User: Ribonuclease P protein component from a Hydrogenedentes bacterium poses a chemical problem: its site mixes water-avoiding side chains with many positively charged lysines and arginines. How does a minibinder fit such a surface?

The target sequence is: MPGIFGFPKKYRLRKKKEFDYVFKNGKRISGRGLVCYWLEDESMGYKLGIVVPRKVGCAVVRNRIKRYIREYYRLHRPFFKKVGALIVVARPQVGEWTHREIDAELDSLLKQEGILDG

The starting binder, 87 residues long, is: MSKEEIVKEAAKLIIEAYKEGNKDKMLKIAVKALKELGMSEEEINELAEFIKEKGNEEAKIYLLVMLRFMGGVPEVSPEDFEDILNQ

Predicted complex (target, then binder):
């Protein structure tokens, strides 16, 4: 599964204009530790932006949380029912979360929004 | 002050105002910094209107993200976004 859906760079939301567009036109979906912004938009295609503030932890911890989110996206993106951009923002408590806790919350939030089948 | 110093100071003050629950203070700090970083009056007015009805956390997230972009760190991955702002 991992190799057939491409590399994170291809799906990276990178520019101010892209973030601004998603923040302003997207829907905010909030969980216990993750806040997602979702914008259905065929012209943007599948895009992922990740924001992990320094309060989540040291660089090692923040990179681990980013990796968990990227892995979830890579594995589930092929099953999305909608095409669009996703921004995932981690609250400080996420630094203590396991891979499974992050997966479970992303699963819950994306199913709630109909991005994945519930 | 350098752009990096402007962003760092503004980010610190915004986080402090957020802990106080004071969105108006967050906006005032951000507007001052964004003007100094070269954001147009028109974009600043749009930004202020955009966050008017948003909660404190959403305002904080958006303002810190916009500050980082205006601070002149183009081509930086979204995944590394906050690391630069908090150096």
């Amino acid at each position: 599964m991992p190799g057939i859906f491409g590399f994170p760079k291809k799906y990276r939301l990178r520019k101010k204009k892209e973030f601004d567009y998603v923040f302003k036109n997207g829907k905010r979906i909030s969980g216990r530790g993750l806040v997602c912004y979702w914008l259905e938009d065929e012209s943007m295609g599948y895009k992922l932006g990740i924001v992990v503030p320094r309060k989540v932890g040291c660089a090692v911890v923040r990179n681990r949380i980013k990796r968990y989110i990227r892995e979830y996206y890579r594995l589930h993106r092929p099953f999305f029912k909608k095409v669009g951009a996703l921004i995932v923002v981690a609250r400080p408590q996420v630094g203590e979360w396991t891979h499974r806790e992050i997966d479970a919350e992303l699963d819950s939030l994306l199913k709630q929004e109909g991005i994945l089948d519930g | 002050m350098s752009k990096e110093e402007i962003v760092k100071e503004a980010a610190k003050l915004i986080i402090e105002a957020y802990k106080e629950g004071n969105k108006d203070k967050m906006l005032k700090i951000a507007v001052k910094a964004l003007k100094e970083l070269g954001m147009s009056e028109e974009e600043i007015n749009e930004l202020a209107e955009f966050i008017k009805e948003k909660g404190n956390e959403e305002a904080k997230i958006y303002l810190l993200v916009m500050l980082r972009f205006m601070g002149g760190v183009p081509e930086v991955s979204p995944e590394d976004f906050e690391d630069i702002l908090n150096q």

Model: All structures and binding outcomes here come from computation rather than measurement. The starting binder lays its fourth helix across the target's Phe19, Phe23 and Val89, while acidic binder residues pair with basic target residues nearby. Each step is compared with the reference, meaning the best design so far.

User: The binder's Ile61 rests against the target's Phe23 and Val89. How does I61Y change affinity?

Model: It is predicted to lower it sharply, so Ile61 stays. No reliable bound arrangement emerges, leaving no new contacts to read. Tyrosine's ring and hydroxyl may be too bulky and polar for this spot.

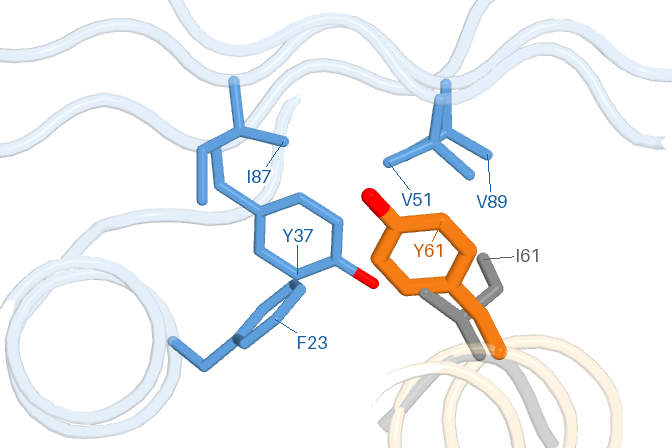
I61Y overlaid on the reference pose near target Phe23 and Val89, with the old side chain gray, the new one orange and target residues blue. Here and below, any dashes link polar atoms that lie close in one sampled model; the text follows the consensus of the predictions, so the two can differ.

User: Pro78, in the binder's tail loop, has no lasting contact with the target. Would ordering P78W give me a better binder?

Model: No, the prediction is a much worse binder, with no dependable placement on the target. Lost contacts cannot explain this, though a large, oily ring might disturb how the tail sits.

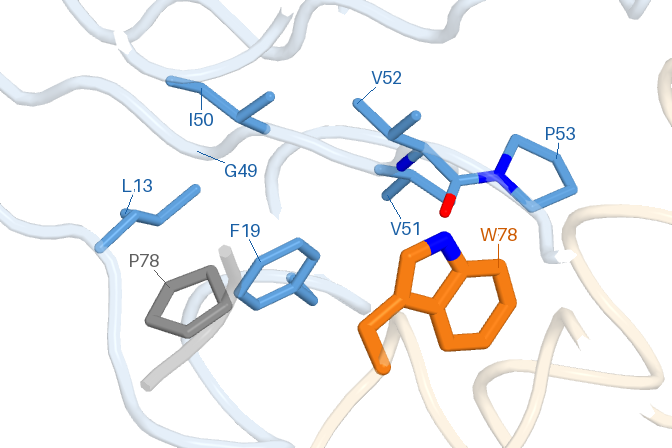
P78W overlaid on the reference pose, with target residues including Phe19, Ile50 and Val51.

User: The binder's Phe50 lies against target Phe23 and Lys24, its Glu79 forms a salt bridge with target Arg70, and its Asp80 has no regular partner. Do F50D, E79Q and D80Q together strengthen its hold?

Model: No, predicted binding gets far weaker, and the pose becomes uncertain. Losing an aromatic contact or neutralizing two tail acids could each hurt, but this step cannot separate them.

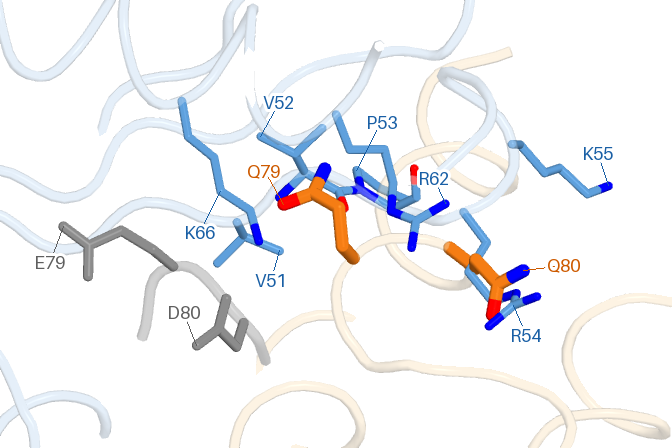
E79Q and D80Q overlaid on the reference pose, near target Arg54, Lys55, Arg62 and Lys66.

User: Ile15, on the binder's first helix, only grazes target Lys55. Does I15W weaken binding?

Model: No, it is predicted to strengthen it greatly, and this design becomes the reference. Trp15 lies against the target's Pro53, Lys55 and Pro92. The binder also shifts, bringing its Phe69 against target Arg14. The broad indole ring probably reaches nonpolar surface that isoleucine cannot, on the proline rings and the hydrocarbon stem of the lysine.

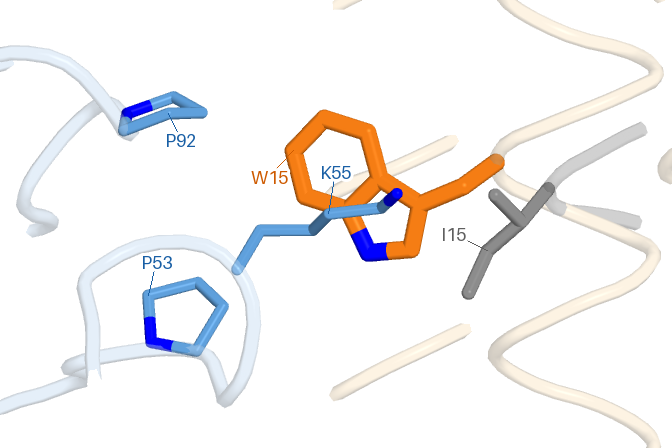
I15W beside target Pro53, Lys55 and Pro92.

User: In this new reference, the binder's Ser77, Asp83 and Asn86 make no consistent target contacts. How do S77P, D83L and N86S change affinity?

Model: They are expected to lower it a great deal, and no trustworthy pose results. The contacts offer no explanation. Proline may constrain the tail, or trading an acid for leucine may reduce attraction to the basic target.

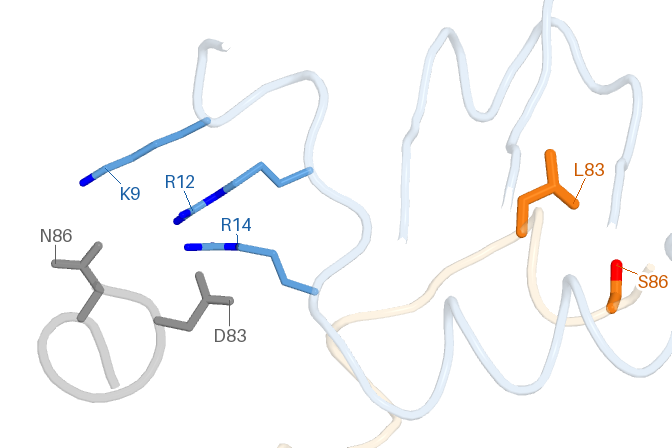
D83L and N86S overlaid on the reference pose, near target Lys9, Arg12 and Arg14.

User: The binder's Glu58 sits against target Arg28 and Tyr37. Would E58Y give me a better binder?

Model: No, a far worse one by prediction, without a settled position on the target. Tyrosine removes a negative charge beside an arginine and adds bulk, and either could be costly.

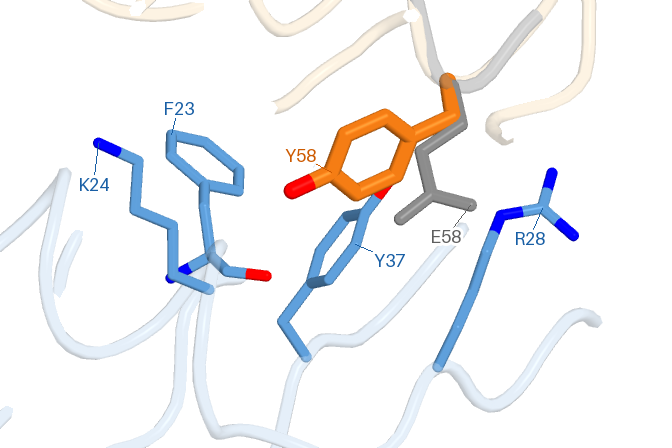
E58Y overlaid on the reference pose, near target Phe23, Lys24, Arg28 and Tyr37.

User: Back at the binder's Ile61, which still touches target Phe23 and Val89, does I61Q strengthen the hold?

Model: No, modelled binding gets much weaker, and the binder cannot be placed reliably. Glutamine would put a polar amide against nonpolar groups. Taken with the tyrosine result, this suggests that the position needs a compact hydrophobic side chain.

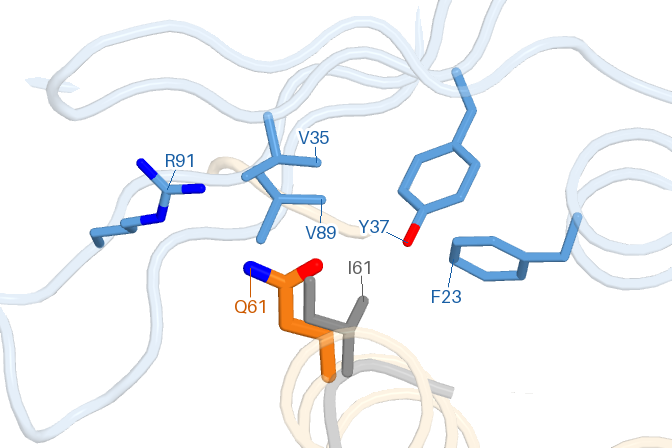
I61Q overlaid on the reference pose, near target Phe23, Val35 and Val89.

User: The binder's Trp15 covers target Pro53, Lys55 and Pro92, its Val65 meets target Phe19, Phe23 and Val51, and its Glu82 pairs with target Arg12. Do W15L, V65D and E82K weaken binding?

Model: Yes, severely in the prediction, which yields no clear pose. Each edit is a plausible cause: leucine offers less surface than tryptophan, aspartate is costly to bury among hydrophobic groups, and lysine turns a salt bridge into possible repulsion.

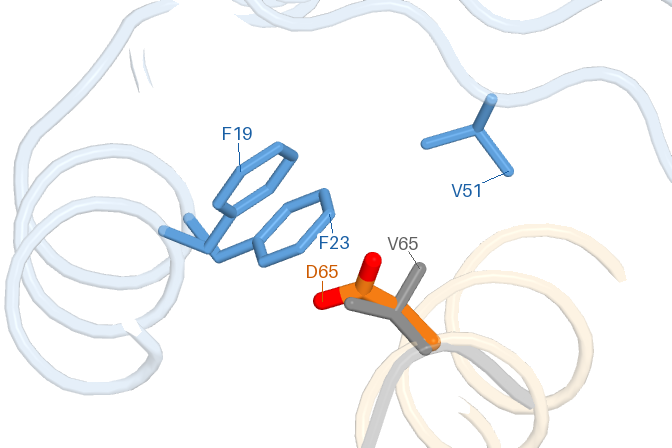
V65D overlaid on the reference pose, near target Phe19, Phe23 and Val51.

User: The binder's Phe50 now leans on target Lys24, while its Ile61 and Val65 cover the patch around target Phe23. How do F50Q, I61Y and V65W change affinity?

Model: Computed affinity falls steeply, with no convincing bound arrangement. I61Y is already unfavorable alone in the starting design, and a second large ring one helical turn away may add crowding. The separate effects of F50Q and V65W remain unknown.

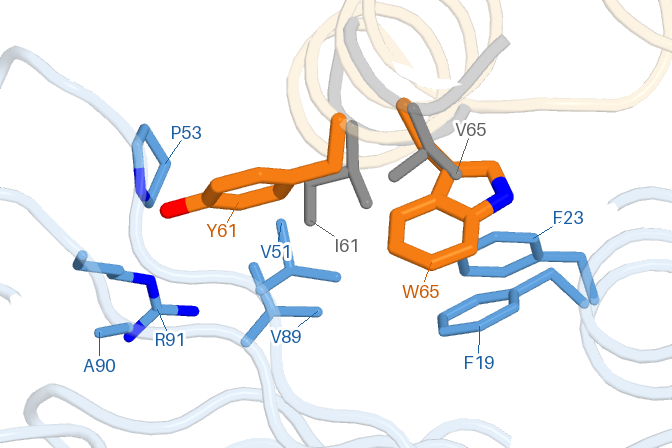
V65W and I61Y overlaid on the reference pose, near target Phe19, Phe23, Val51 and Val89.

User: The binder's Glu82 has that salt bridge to target Arg12. Would ordering E82I improve on the reference?

Model: No, it is predicted to be a worse binder. Ile82 instead meets target Phe19 and Val51, and its backbone hydrogen-bonds to that of target Ile50. As the pose shifts, binder Phe50 and Glu58 gain contact with target Phe23, and binder Tyr62 with target Lys24. However, binder Glu58 loses its packing against target Arg28, as does binder Val65 against target Phe23. The new contacts apparently fail to repay the lost salt bridge and the rearranged central helix.

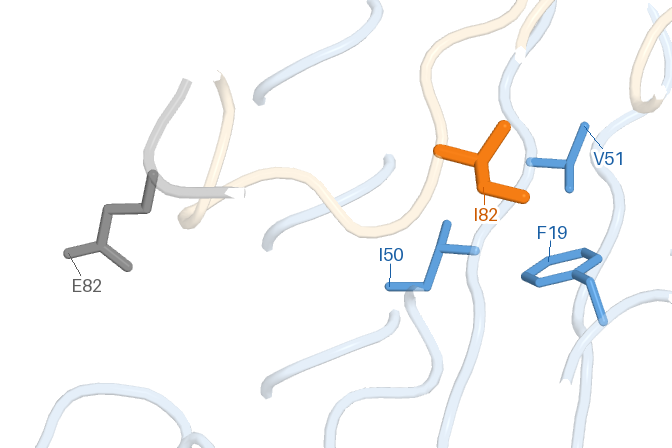
E82I near target Phe19, Ile50 and Val51, with the reference binder overlaid on the new pose.

User: The binder's Tyr62 hydrogen-bonds to target Asp20 and touches target Phe23. Does Y62V strengthen binding?

Model: No, binding is expected to become far weaker, and no firm pose appears. Valine has neither the hydroxyl nor the reach of the ring, so it probably gives up both interactions.

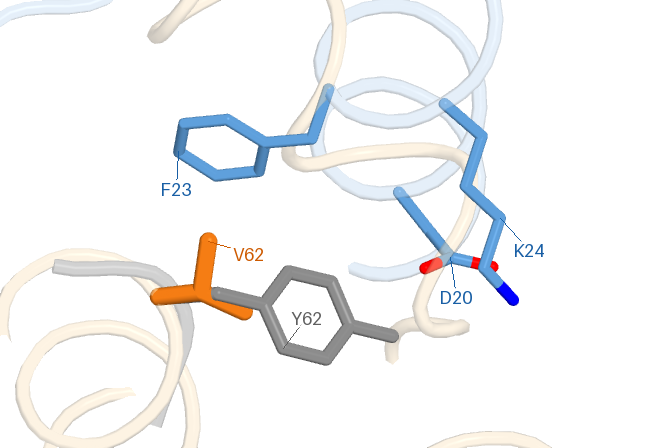
Y62V overlaid on the reference pose, near target Asp20, Phe23 and Lys24.

User: With the binder's Glu58 still against target Arg28 and Tyr37, does E58R weaken binding?

Model: Yes, the predicted loss is large, and the binder's placement is unresolved. Arginine would set one positive charge beside another. Since neutral tyrosine also fares badly, the shared cause may be the missing acid or the extra size.

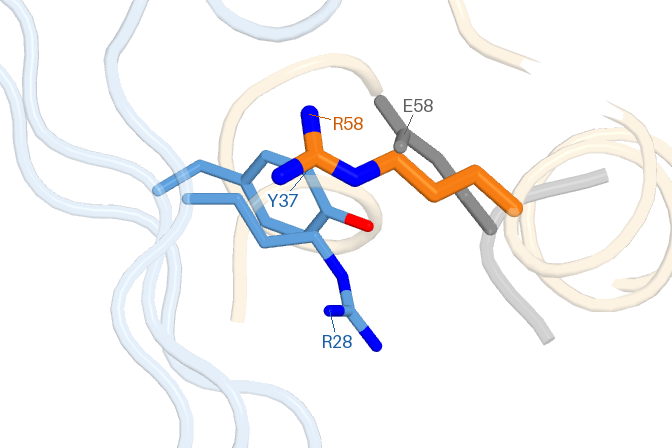
E58R overlaid on the reference pose, near target Arg28 and Tyr37.

User: The binder's Pro74, Phe81 and Asn86 are loop residues without persistent target contacts. How do P74D, F81D and N86D change affinity?

Model: They are predicted to raise it, and all three join Trp15 in the reference. The pose shifts, yet none of the aspartates finds a stable partner, so direct contacts do not explain the gain. Added negative charge may attract the basic target from a distance, though no single edit can be credited.

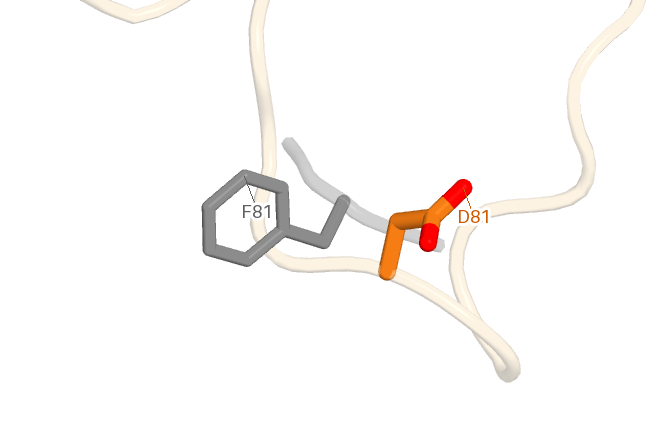
F81D, with no target residue close enough to be drawn.

User: The binder's Pro78 still has no regular partner on the target. Would P78E give me a better binder?

Model: Yes, a better one by prediction, and it becomes the reference. Glu78 makes no lasting contact either, but the binder moves so that its Ile61 also reaches target Val35. Because tryptophan here is strongly unfavorable in the starting design, the benefit probably comes from charge or polarity rather than simply from removing proline.

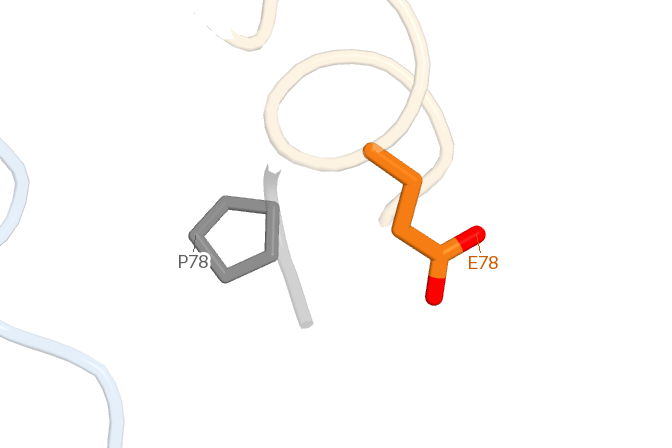
P78E with the previous reference overlaid on the new pose and no target residue near enough to draw.

User: Arg68, on the binder's fourth helix, just brushes target Val51, Val52 and Pro53. Does R68W strengthen the hold?

Model: No, computed binding gets weaker, so Arg68 stays. Trp68 does settle against target Val51 and Pro53, and the pose shifts. Those contacts do not account for the decline, although accommodating the ring may compromise the fit elsewhere.

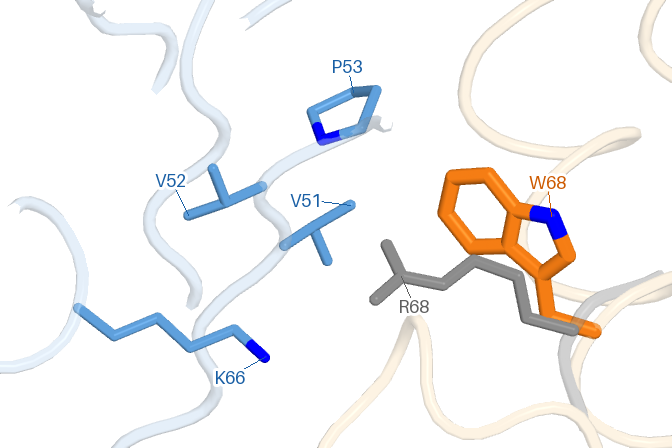
R68W beside target Val51, Val52, Pro53 and Lys66.

User: The binder's Lys19 sits close to another positive charge, target Lys55. Does K19L weaken binding?

Model: No, predicted binding looks about the same, and the reference keeps Lys19. The pose shifts, and Leu19 finds no consistent contact. The repulsion may be mild to begin with, since flexible lysines can turn apart in water.

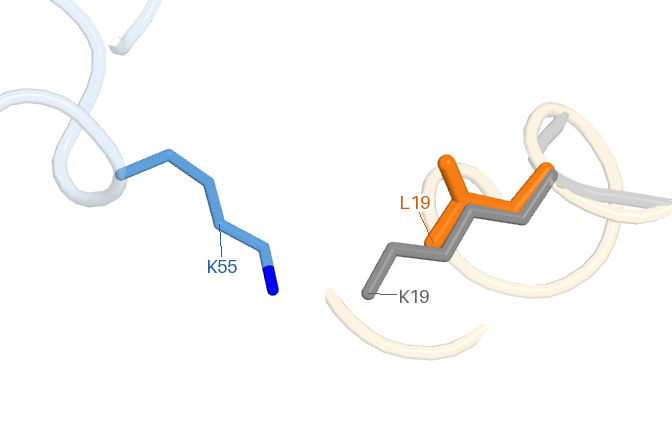
K19L near target Lys55.

User: Which design comes out best overall?

Model: The one carrying I15W, P74D, P78E, F81D and N86D. It is predicted to bind far better than the start, with a confidently modelled interface.

Its sequence is: MSKEEIVKEAAKLIWEAYKEGNKDKMLKIAVKALKELGMSEEEINELAEFIKEKGNEEAKIYLLVMLRFMGGVDEVSEEDDEDILDQ

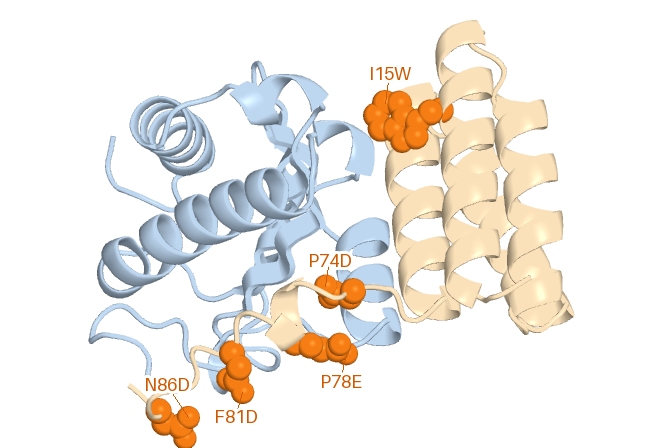
The whole final complex, with the target pale blue, the binder pale orange and side chains that differ from the start as orange spheres.

User: What does this target want from a binder?

Model: The predictions favor a closely fitted fourth helix. Binder Ile61 and Val65 supply compact hydrophobic groups around target Phe23, although the evidence for Val65 comes only from combined edits. Binder Tyr62 offers both a ring and a hydrogen bond to target Asp20, and binder Glu58 sets an acid beside target Arg28. On the first helix, a broad aromatic at position 15 is favored against target Lys55 and Pro92.

Around these, binder Phe50 touches target Lys24, binder Met66, Phe69 and Met70 gather at target Lys16, and binder Glu43 and Glu57 form salt bridges, though none of these is edited alone. The predictions also favor an acidic tail, even without fixed contacts. They disfavor bulky or polar replacements at Ile61, shrinking Tyr62 and losing the acid at 58. Added hydrophobic groups at binder positions 68, 78 and 82 are disfavored too, even where they create new contacts.